Biochemist: What is the target, and where does the binder sit?

Structural biologist: It is a DUF3343 domain-containing protein from Clostridium, possibly just one domain of it. A nanobody covers a site built from strands and a neighbouring helical surface. All structures and binding outcomes here are computed, with no affinity measurements behind them.

Biochemist: Here are the sequences, numbered sequentially rather than by an antibody scheme.

Target: METYENEFIIVFQSYNQAMLLYSELIKMGCKVQMVSTPCNLTKGCSQSITFSTIDIRKIIDALENNNMKVAGIYKIIKNNNYVNYIPIQRA

Starting nanobody: EVQLVESGGGLVQPGGSLRLSCVGSGRDVFLLQAGWYRQAPGQEPEFLARIMLTGNTYYADSVKGRFTISRDLAKSTVYLQMDYLKPEDTAVYYCNALGVLEVGDAWGQGTQVTVSS

Structure prediction before any mutation:
Amino acid sequence: METYENEFIIVFQSYNQAMLLYSELIKMGCKVQMVSTPCNLTKGCSQSITFSTIDIRKIIDALENNNMKVAGIYKIIKNNNYVNYIPIQRA
Amino acid sequence: EVQLVESGGGLVQPGGSLRLSCVGSGRDVFLLQAGWYRQAPGQEPEFLARIMLTGNTYYADSVKGRFTISRDLAKSTVYLQMDYLKPEDTAVYYCNALGVLEVGDAWGQGTQVTVSS
Repeated sequence: METYENEFIIVFQSYNQAMLLYSELIKMGCKVQMVSTPCNLTKGCSQSITFSTIDIRKIIDALENNNMKVAGIYKIIKNNNYVNYIPIQRA
Repeated sequence: EVQLVESGGGLVQPGGSLRLSCVGSGRDVFLLQAGWYRQAPGQEPEFLARIMLTGNTYYADSVKGRFTISRDLAKSTVYLQMDYLKPEDTAVYYCNALGVLEVGDAWGQGTQVTVSS
């Protein structure tokens, strides 16, 4: 049974988007992780960022400050044997 | 547990306008996503509008251009502005939200909108 430590995942349109946002979020003091994009969410970028509830507002600020349109943002819901991804932002 | 309460429904003439409000419990209730649906008697529920994390909005074709979803996060409130109302818009209107900590959607109990002469 797999679980993620953070509760949300950002899927990017490009590797460059992922690296830019990651750098900014670290500078803002966010507790984020760079991870491989889950196969069922892949849209051509192999890297994603996970984050928790405490950083949601900083994530929004970072996206707006950079005029960044990501491929998607999902809430991660685990159940007994599976991880479900519920979209909370679309491209 | 998240609780949602709709208000602002009522009787309105065709061509009129009405604004629905949905007040939620807690500061972050509408942060992730919130939406509006309606159901007329004997019909399946119909999606109307959704607002998502960064404020992007989505509408059903049947209401695009006439209905507008918005939110005020500081007041924990989501709105549905309904313009150019038609008798076909008569239904019970429900709001919903995906809460930050919850695994499923929260739903209100609904508010009746009746469009009739």

First step: does the nanobody with threonine in place of Gln33, threonine in place of Asn56 and aspartate in place of Glu102 outperform the original?

Structural biologist: Yes, it is predicted to, and becomes the working design. In CDR1, Thr33 trades a hydrogen bond to the backbone of target Pro87 for packing against target Ile88. In CDR2, Thr56 hydrogen-bonds to target Gln89, which asparagine only grazed. In CDR3, Asp102 keeps the backbone bond to target Lys75. No single mutation can take the credit.

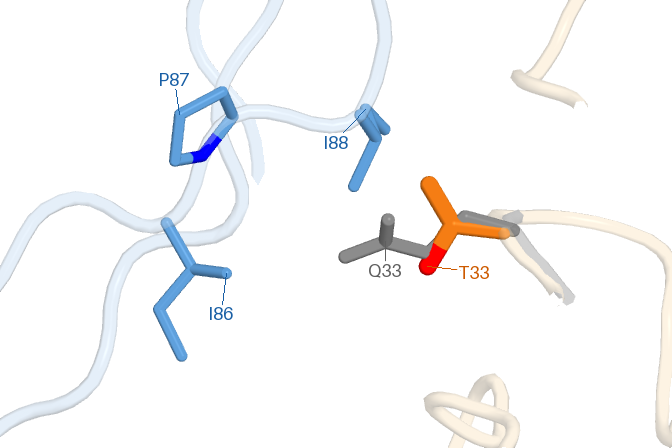
Threonine in place of Gln33 near target Pro87 and Ile88, with the old side chain gray, the new orange and target residues blue. Throughout, dashed lines are the polar contacts of just the one model drawn; only those that persist from model to model count as bonds in the text.

Biochemist: Are phenylalanine in place of Leu32, valine in place of Thr54 and lysine in place of Gly99 an upgrade or a downgrade?

Structural biologist: A large predicted downgrade. Phe32 adds target Ile56 to leucine's partners, Phe8 and Ile88, but Val54 loses the hydroxyl bond to target Gln89, and neighbouring packing slips. Lys99 may also repel target Lys75.

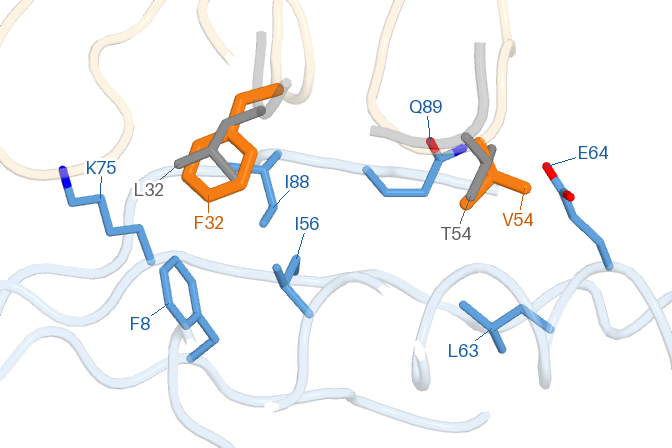
Phenylalanine in place of Leu32 and valine in place of Thr54, with target Phe8, Ile56, Ile88 and Gln89.

Biochemist: Do lysine in place of Arg50, valine in place of Thr56 and aspartate in place of Val100 make a poorer binder?

Structural biologist: Yes, far poorer by prediction, with no reliable pose. Position 50 stays positive near target Arg90, and valine cannot form threonine's bond to target Gln89. Val100 rested against target Thr53 and Ile56, where a charge is probably unwelcome.

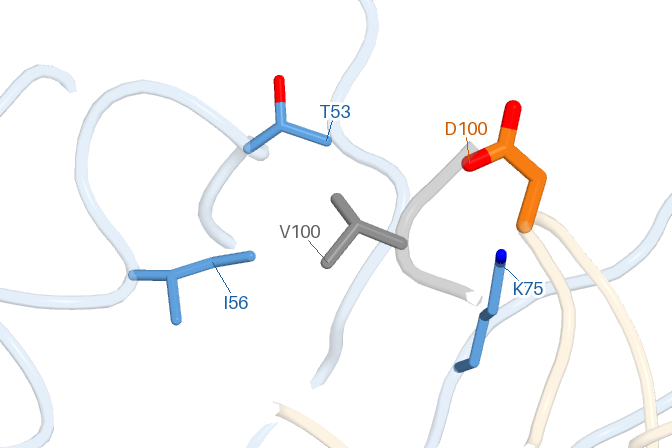
Aspartate in place of Val100, overlaid on the earlier pose, with target Thr53, Ile56 and Lys75.

Biochemist: Could leucine in place of Val100 cost some grip?

Structural biologist: No, the predicted grip stays about the same, so valine remains. Leucine keeps target Thr53 and the backbone bond to Lys75. It leaves target Ile56, which the binder's Leu53 picks up.

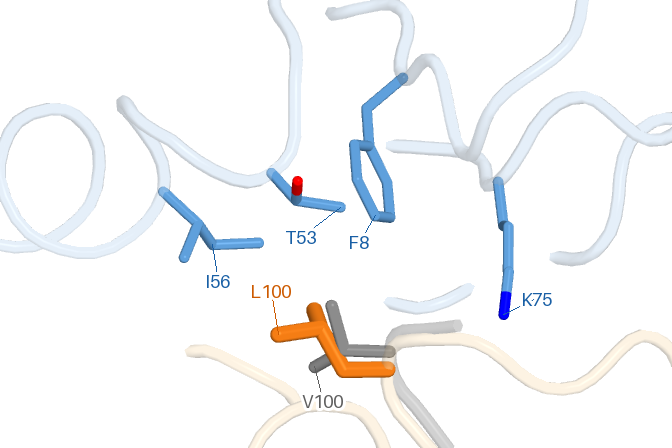
Leucine in place of Val100, with target Phe8, Thr53, Ile56 and Lys75.

Biochemist: Do isoleucine in place of Leu32, threonine in place of Leu53 and serine in place of Gly99 affect binding at all?

Structural biologist: Yes, predicted binding weakens sharply, and the placement becomes uncertain. The binder's Leu53 packed against target Ile60 and Ile88 while pairing backbones with Ile88. Shorter, polar threonine may fill that greasy patch poorly, though it isn't tested alone.

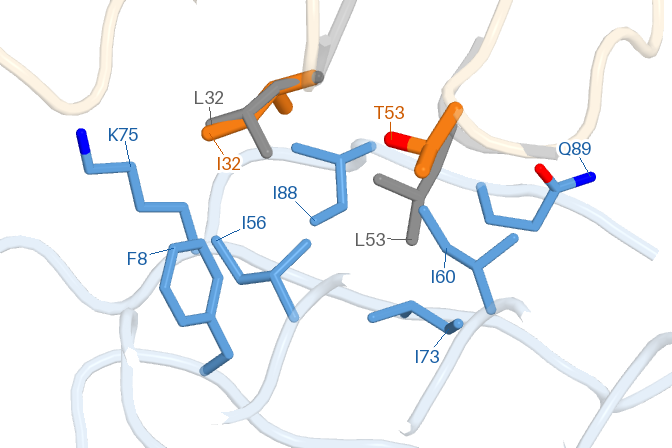
Threonine in place of Leu53 and isoleucine in place of Leu32, overlaid on the earlier pose, with target Phe8, Ile60 and Ile88.

Biochemist: With tyrosine in place of Asp28, valine in place of Leu53 and glutamate in place of Val100, does it outperform the working design?

Structural biologist: No, it is predicted to underperform badly, and it docks differently. CDR1's Asp28 formed a salt bridge with target Arg57; tyrosine instead lies by target Leu63, Glu64 and Ile73. The binder's Val53 shifts to target Phe8 and Ile56, losing the backbone pairing, and Glu100 finds no lasting partner.

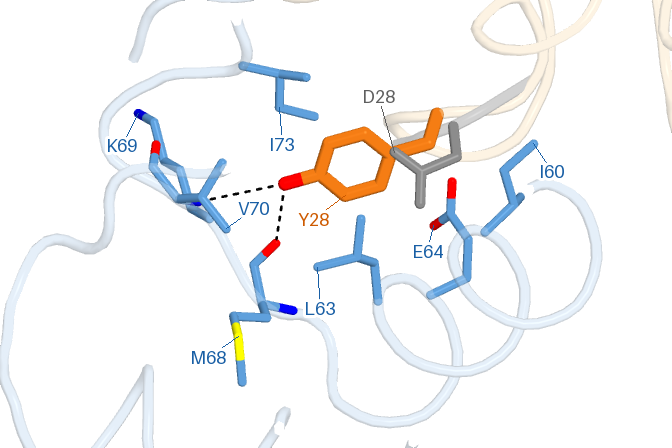
Tyrosine in place of Asp28, with the old binder overlaid on the new pose, near target Leu63, Glu64 and Ile73.

Biochemist: Is leucine in place of Thr54 an upgrade or a downgrade?

Structural biologist: Neither; a sideways move in the prediction, so threonine stays. Leucine reaches target Ile60 and Leu63, but the hydroxyl bond to target Gln89 goes, as does the bond from the binder's Leu53 backbone to Gln89. Hydrophobic gains plausibly offset polar losses.

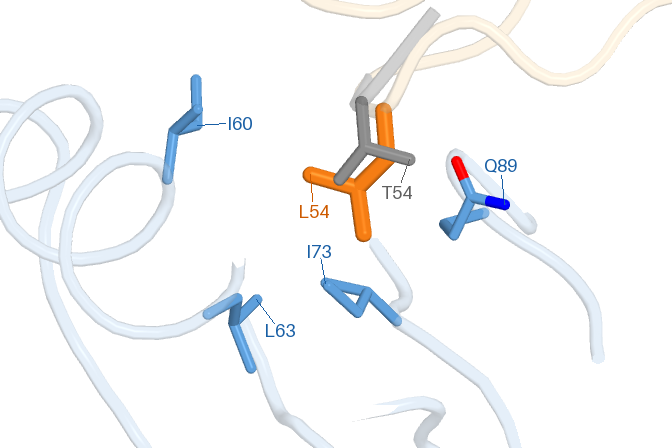
Leucine in place of Thr54, with target Ile60, Leu63, Ile73 and Gln89.

Biochemist: Do valine in place of Thr54, asparagine in place of Tyr58 and glutamate in place of Asp102 give a poorer binder?

Structural biologist: Yes, a poorer one as modelled. Valine also forfeits the hydroxyl bond, but touches target Glu64 instead of the hydrophobic residues leucine reached. Asn58 loses tyrosine's glancing contact with the target's tail, while Glu102 keeps the backbone bond to target Lys75.

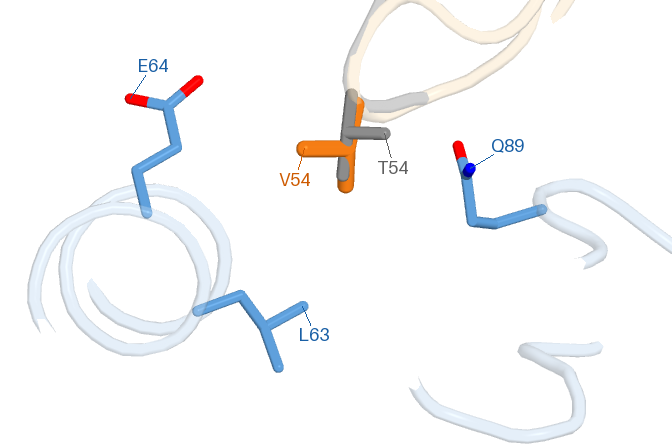
Valine in place of Thr54, with target Leu63, Glu64 and Gln89.

Biochemist: Could isoleucine in place of Leu32, glutamate in place of Met52 and glutamine in place of Gly99 cost some grip?

Structural biologist: Yes, the predicted grip loosens. Glu52 gains a salt bridge with target Arg90 but drops methionine's contact with Pro87. Ile32 loses target Phe8, and although Gln99 keeps its backbone bond to target Lys75, neighbouring Val100 does not. The new charge pair apparently cannot compensate.

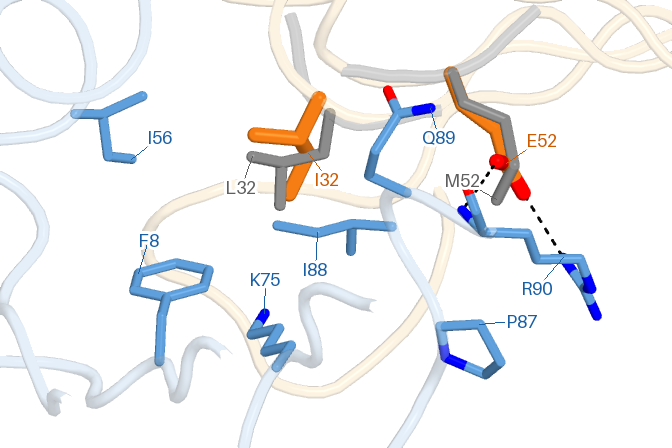
Glutamate in place of Met52 and isoleucine in place of Leu32, with target Phe8, Pro87, Ile88 and Arg90.

Biochemist: Do valine in place of Leu32, serine in place of Thr54 and tryptophan in place of Gly99 do anything to binding?

Structural biologist: Yes, they are expected to weaken it greatly, and no dependable pose emerges. Smaller side chains may pack less well against target Phe8 and Gln89, and tryptophan may crowd the loop at target Lys75.

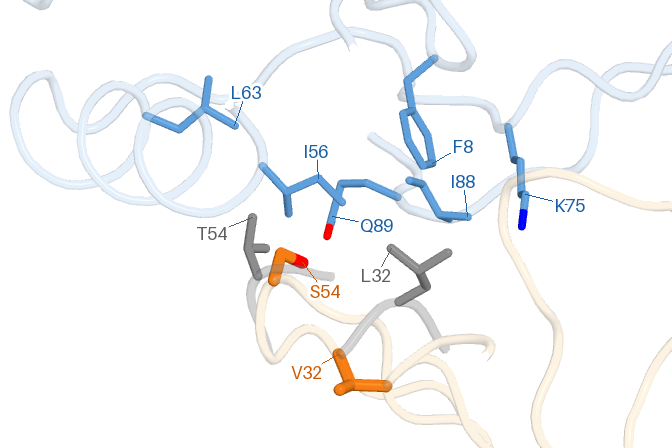
Serine in place of Thr54 and valine in place of Leu32, overlaid on the earlier pose, with target Phe8, Ile88 and Gln89.

Biochemist: Does a variant with serine in place of Gly99, glycine in place of Asp102 and threonine in place of Val103 outperform the working design?

Structural biologist: No, they are predicted to perform alike, so nothing is kept. Ser99 and Gly102 still bond to target Lys75 through their backbones, which may explain the tolerance. Thr103 rests on target Ile77 as valine did.

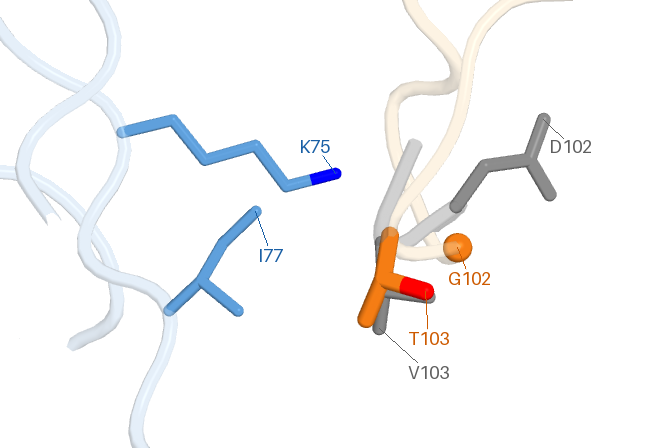
Glycine in place of Asp102 and threonine in place of Val103, with target Lys75 and Ile77.

Biochemist: Are leucine in place of Asp28, methionine in place of Leu53 and tryptophan in place of Leu98 an upgrade or a downgrade?

Structural biologist: A steep computed downgrade, without a trustworthy pose. Leucine cannot form a salt bridge with target Arg57, methionine may fit target Ile60 and Ile88 less snugly, and tryptophan may overfill Leu98's spot against target Lys75 and Ile86.

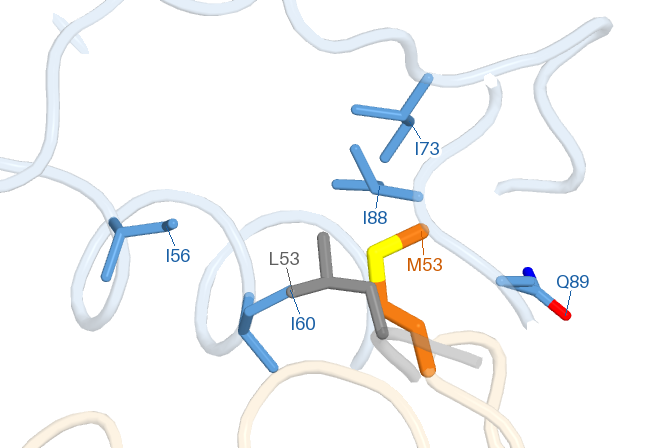
Methionine in place of Leu53, with target Ile56, Ile60, Ile73 and Ile88.

Biochemist: Does phenylalanine in place of Met52 make a poorer binder?

Structural biologist: No, a better one by prediction, and it becomes the working design. The ring keeps target Ile88, Gln89 and Arg90 but loses Pro87, so the contacts alone don't explain the gain. A rigid, flat surface may suit this stretch better than flexible methionine.

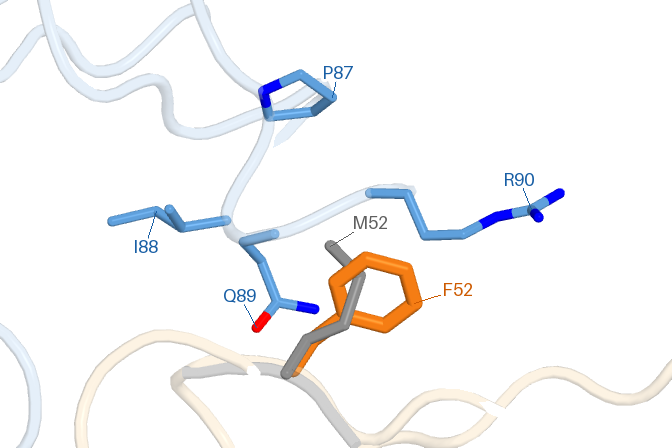
Phenylalanine in place of Met52, with target Pro87, Ile88, Gln89 and Arg90.

Biochemist: Could tryptophan in place of Leu31, tyrosine in place of Phe52 and tyrosine in place of Gly99 cost some grip?

Structural biologist: Yes, the modelled grip loosens greatly. Tyr52 keeps phenylalanine's partners, and Tyr99 makes a backbone bond to target Lys75. But Trp31 abandons leucine's seat on target Ile56 and Arg57, and the binder's Asp28 loses its salt bridge, suggesting a disturbed CDR1.

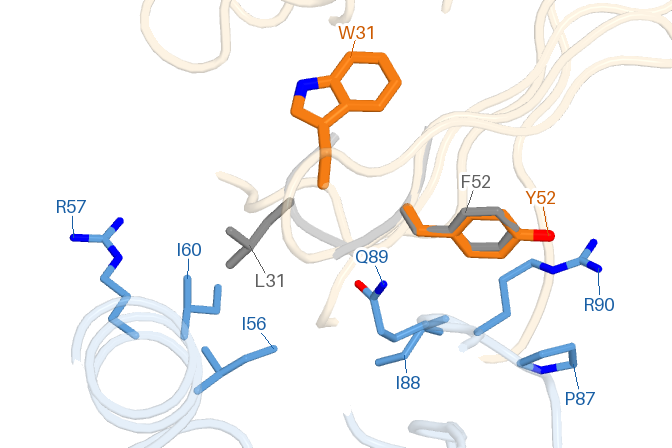
Tyrosine in place of Phe52 and tryptophan in place of Leu31, with target Ile56, Arg57, Ile88 and Arg90.

Biochemist: Do tyrosine in place of Phe52, glycine in place of Thr54 and valine in place of Leu98 affect binding?

Structural biologist: Yes, predicted binding falls steeply, and the pose is unresolved. Glycine removes the side chain that held target Gln89, and valine may fall short of target Ile86. Tyrosine's share is unclear.

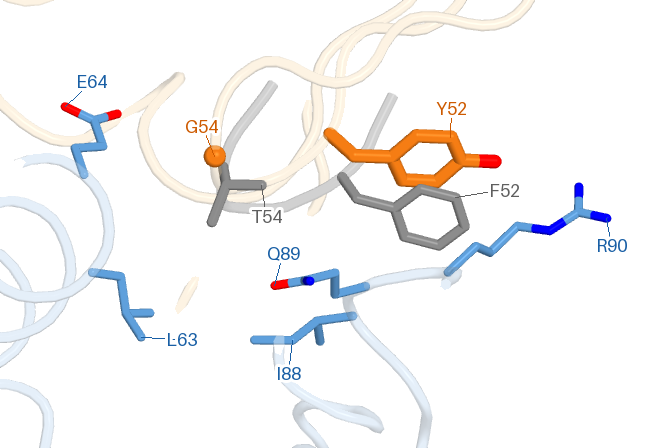
Tyrosine in place of Phe52 and glycine in place of Thr54, with target Ile88, Gln89 and Arg90.

Biochemist: With serine in place of Val29, leucine in place of Thr54 and aspartate in place of Tyr58, does it outperform the working design?

Structural biologist: Yes, in the prediction, and all three are kept. Leu54 exchanges the hydroxyl bond for packing on target Ile60, Leu63 and Ile73. Asp58 replaces tyrosine's packing on target Arg90 with a salt bridge, and the binder's Thr56 and Thr57 engage Arg90 too. Position 29 has no steady contact either way, and Asp28's salt bridge goes. Leucine alone was neutral earlier, so the credit stays with the combination.

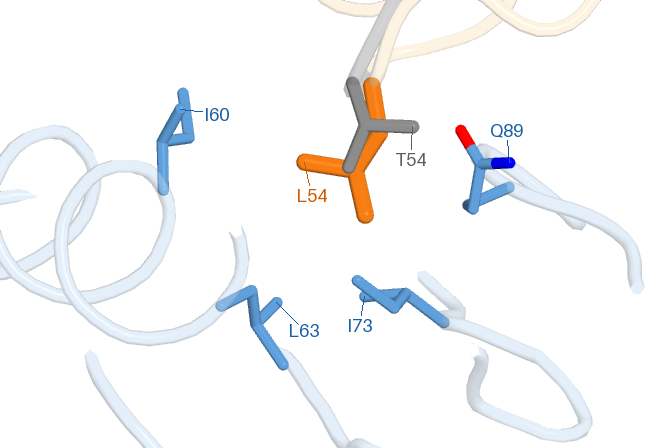
Leucine in place of Thr54, with target Ile60, Leu63, Ile73 and Gln89.

Biochemist: Which design is best overall?

Structural biologist: That one, combining the first, thirteenth and sixteenth steps. It is predicted to bind far better than the start, with a confidently modelled interface.

Final nanobody: EVQLVESGGGLVQPGGSLRLSCVGSGRDSFLLTAGWYRQAPGQEPEFLARIFLLGTTDYADSVKGRFTISRDLAKSTVYLQMDYLKPEDTAVYYCNALGVLDVGDAWGQGTQVTVSS

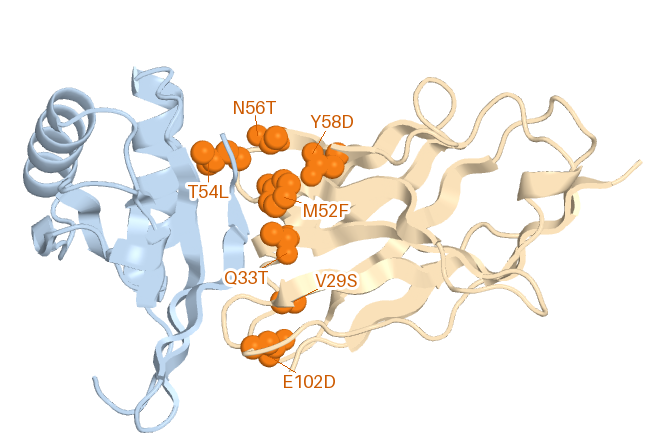
The final complex, with the target pale blue, the binder pale orange and side chains that differ from the start as orange spheres.

Biochemist: So what does this target want?

Structural biologist: The predictions favor a hydrophobic CDR2 along target Ile88 to Arg90: phenylalanine at binder position 52, leucine at 53, and leucine or threonine at 54. Beside these, they favor Thr56 bonding to target Gln89 and Asp58 facing target Arg90. The binder's Leu32 covers target Phe8 and Ile88, with Thr33 alongside. CDR3 holds target Lys75 through its backbone, with a small residue at 99 and valine or leucine at 100.

They disfavor replacing the binder's Leu32, Leu53 or Leu98, adding bulk at 99, or putting an acid at 100. Those warnings all come from combined mutations, so individual blame remains uncertain.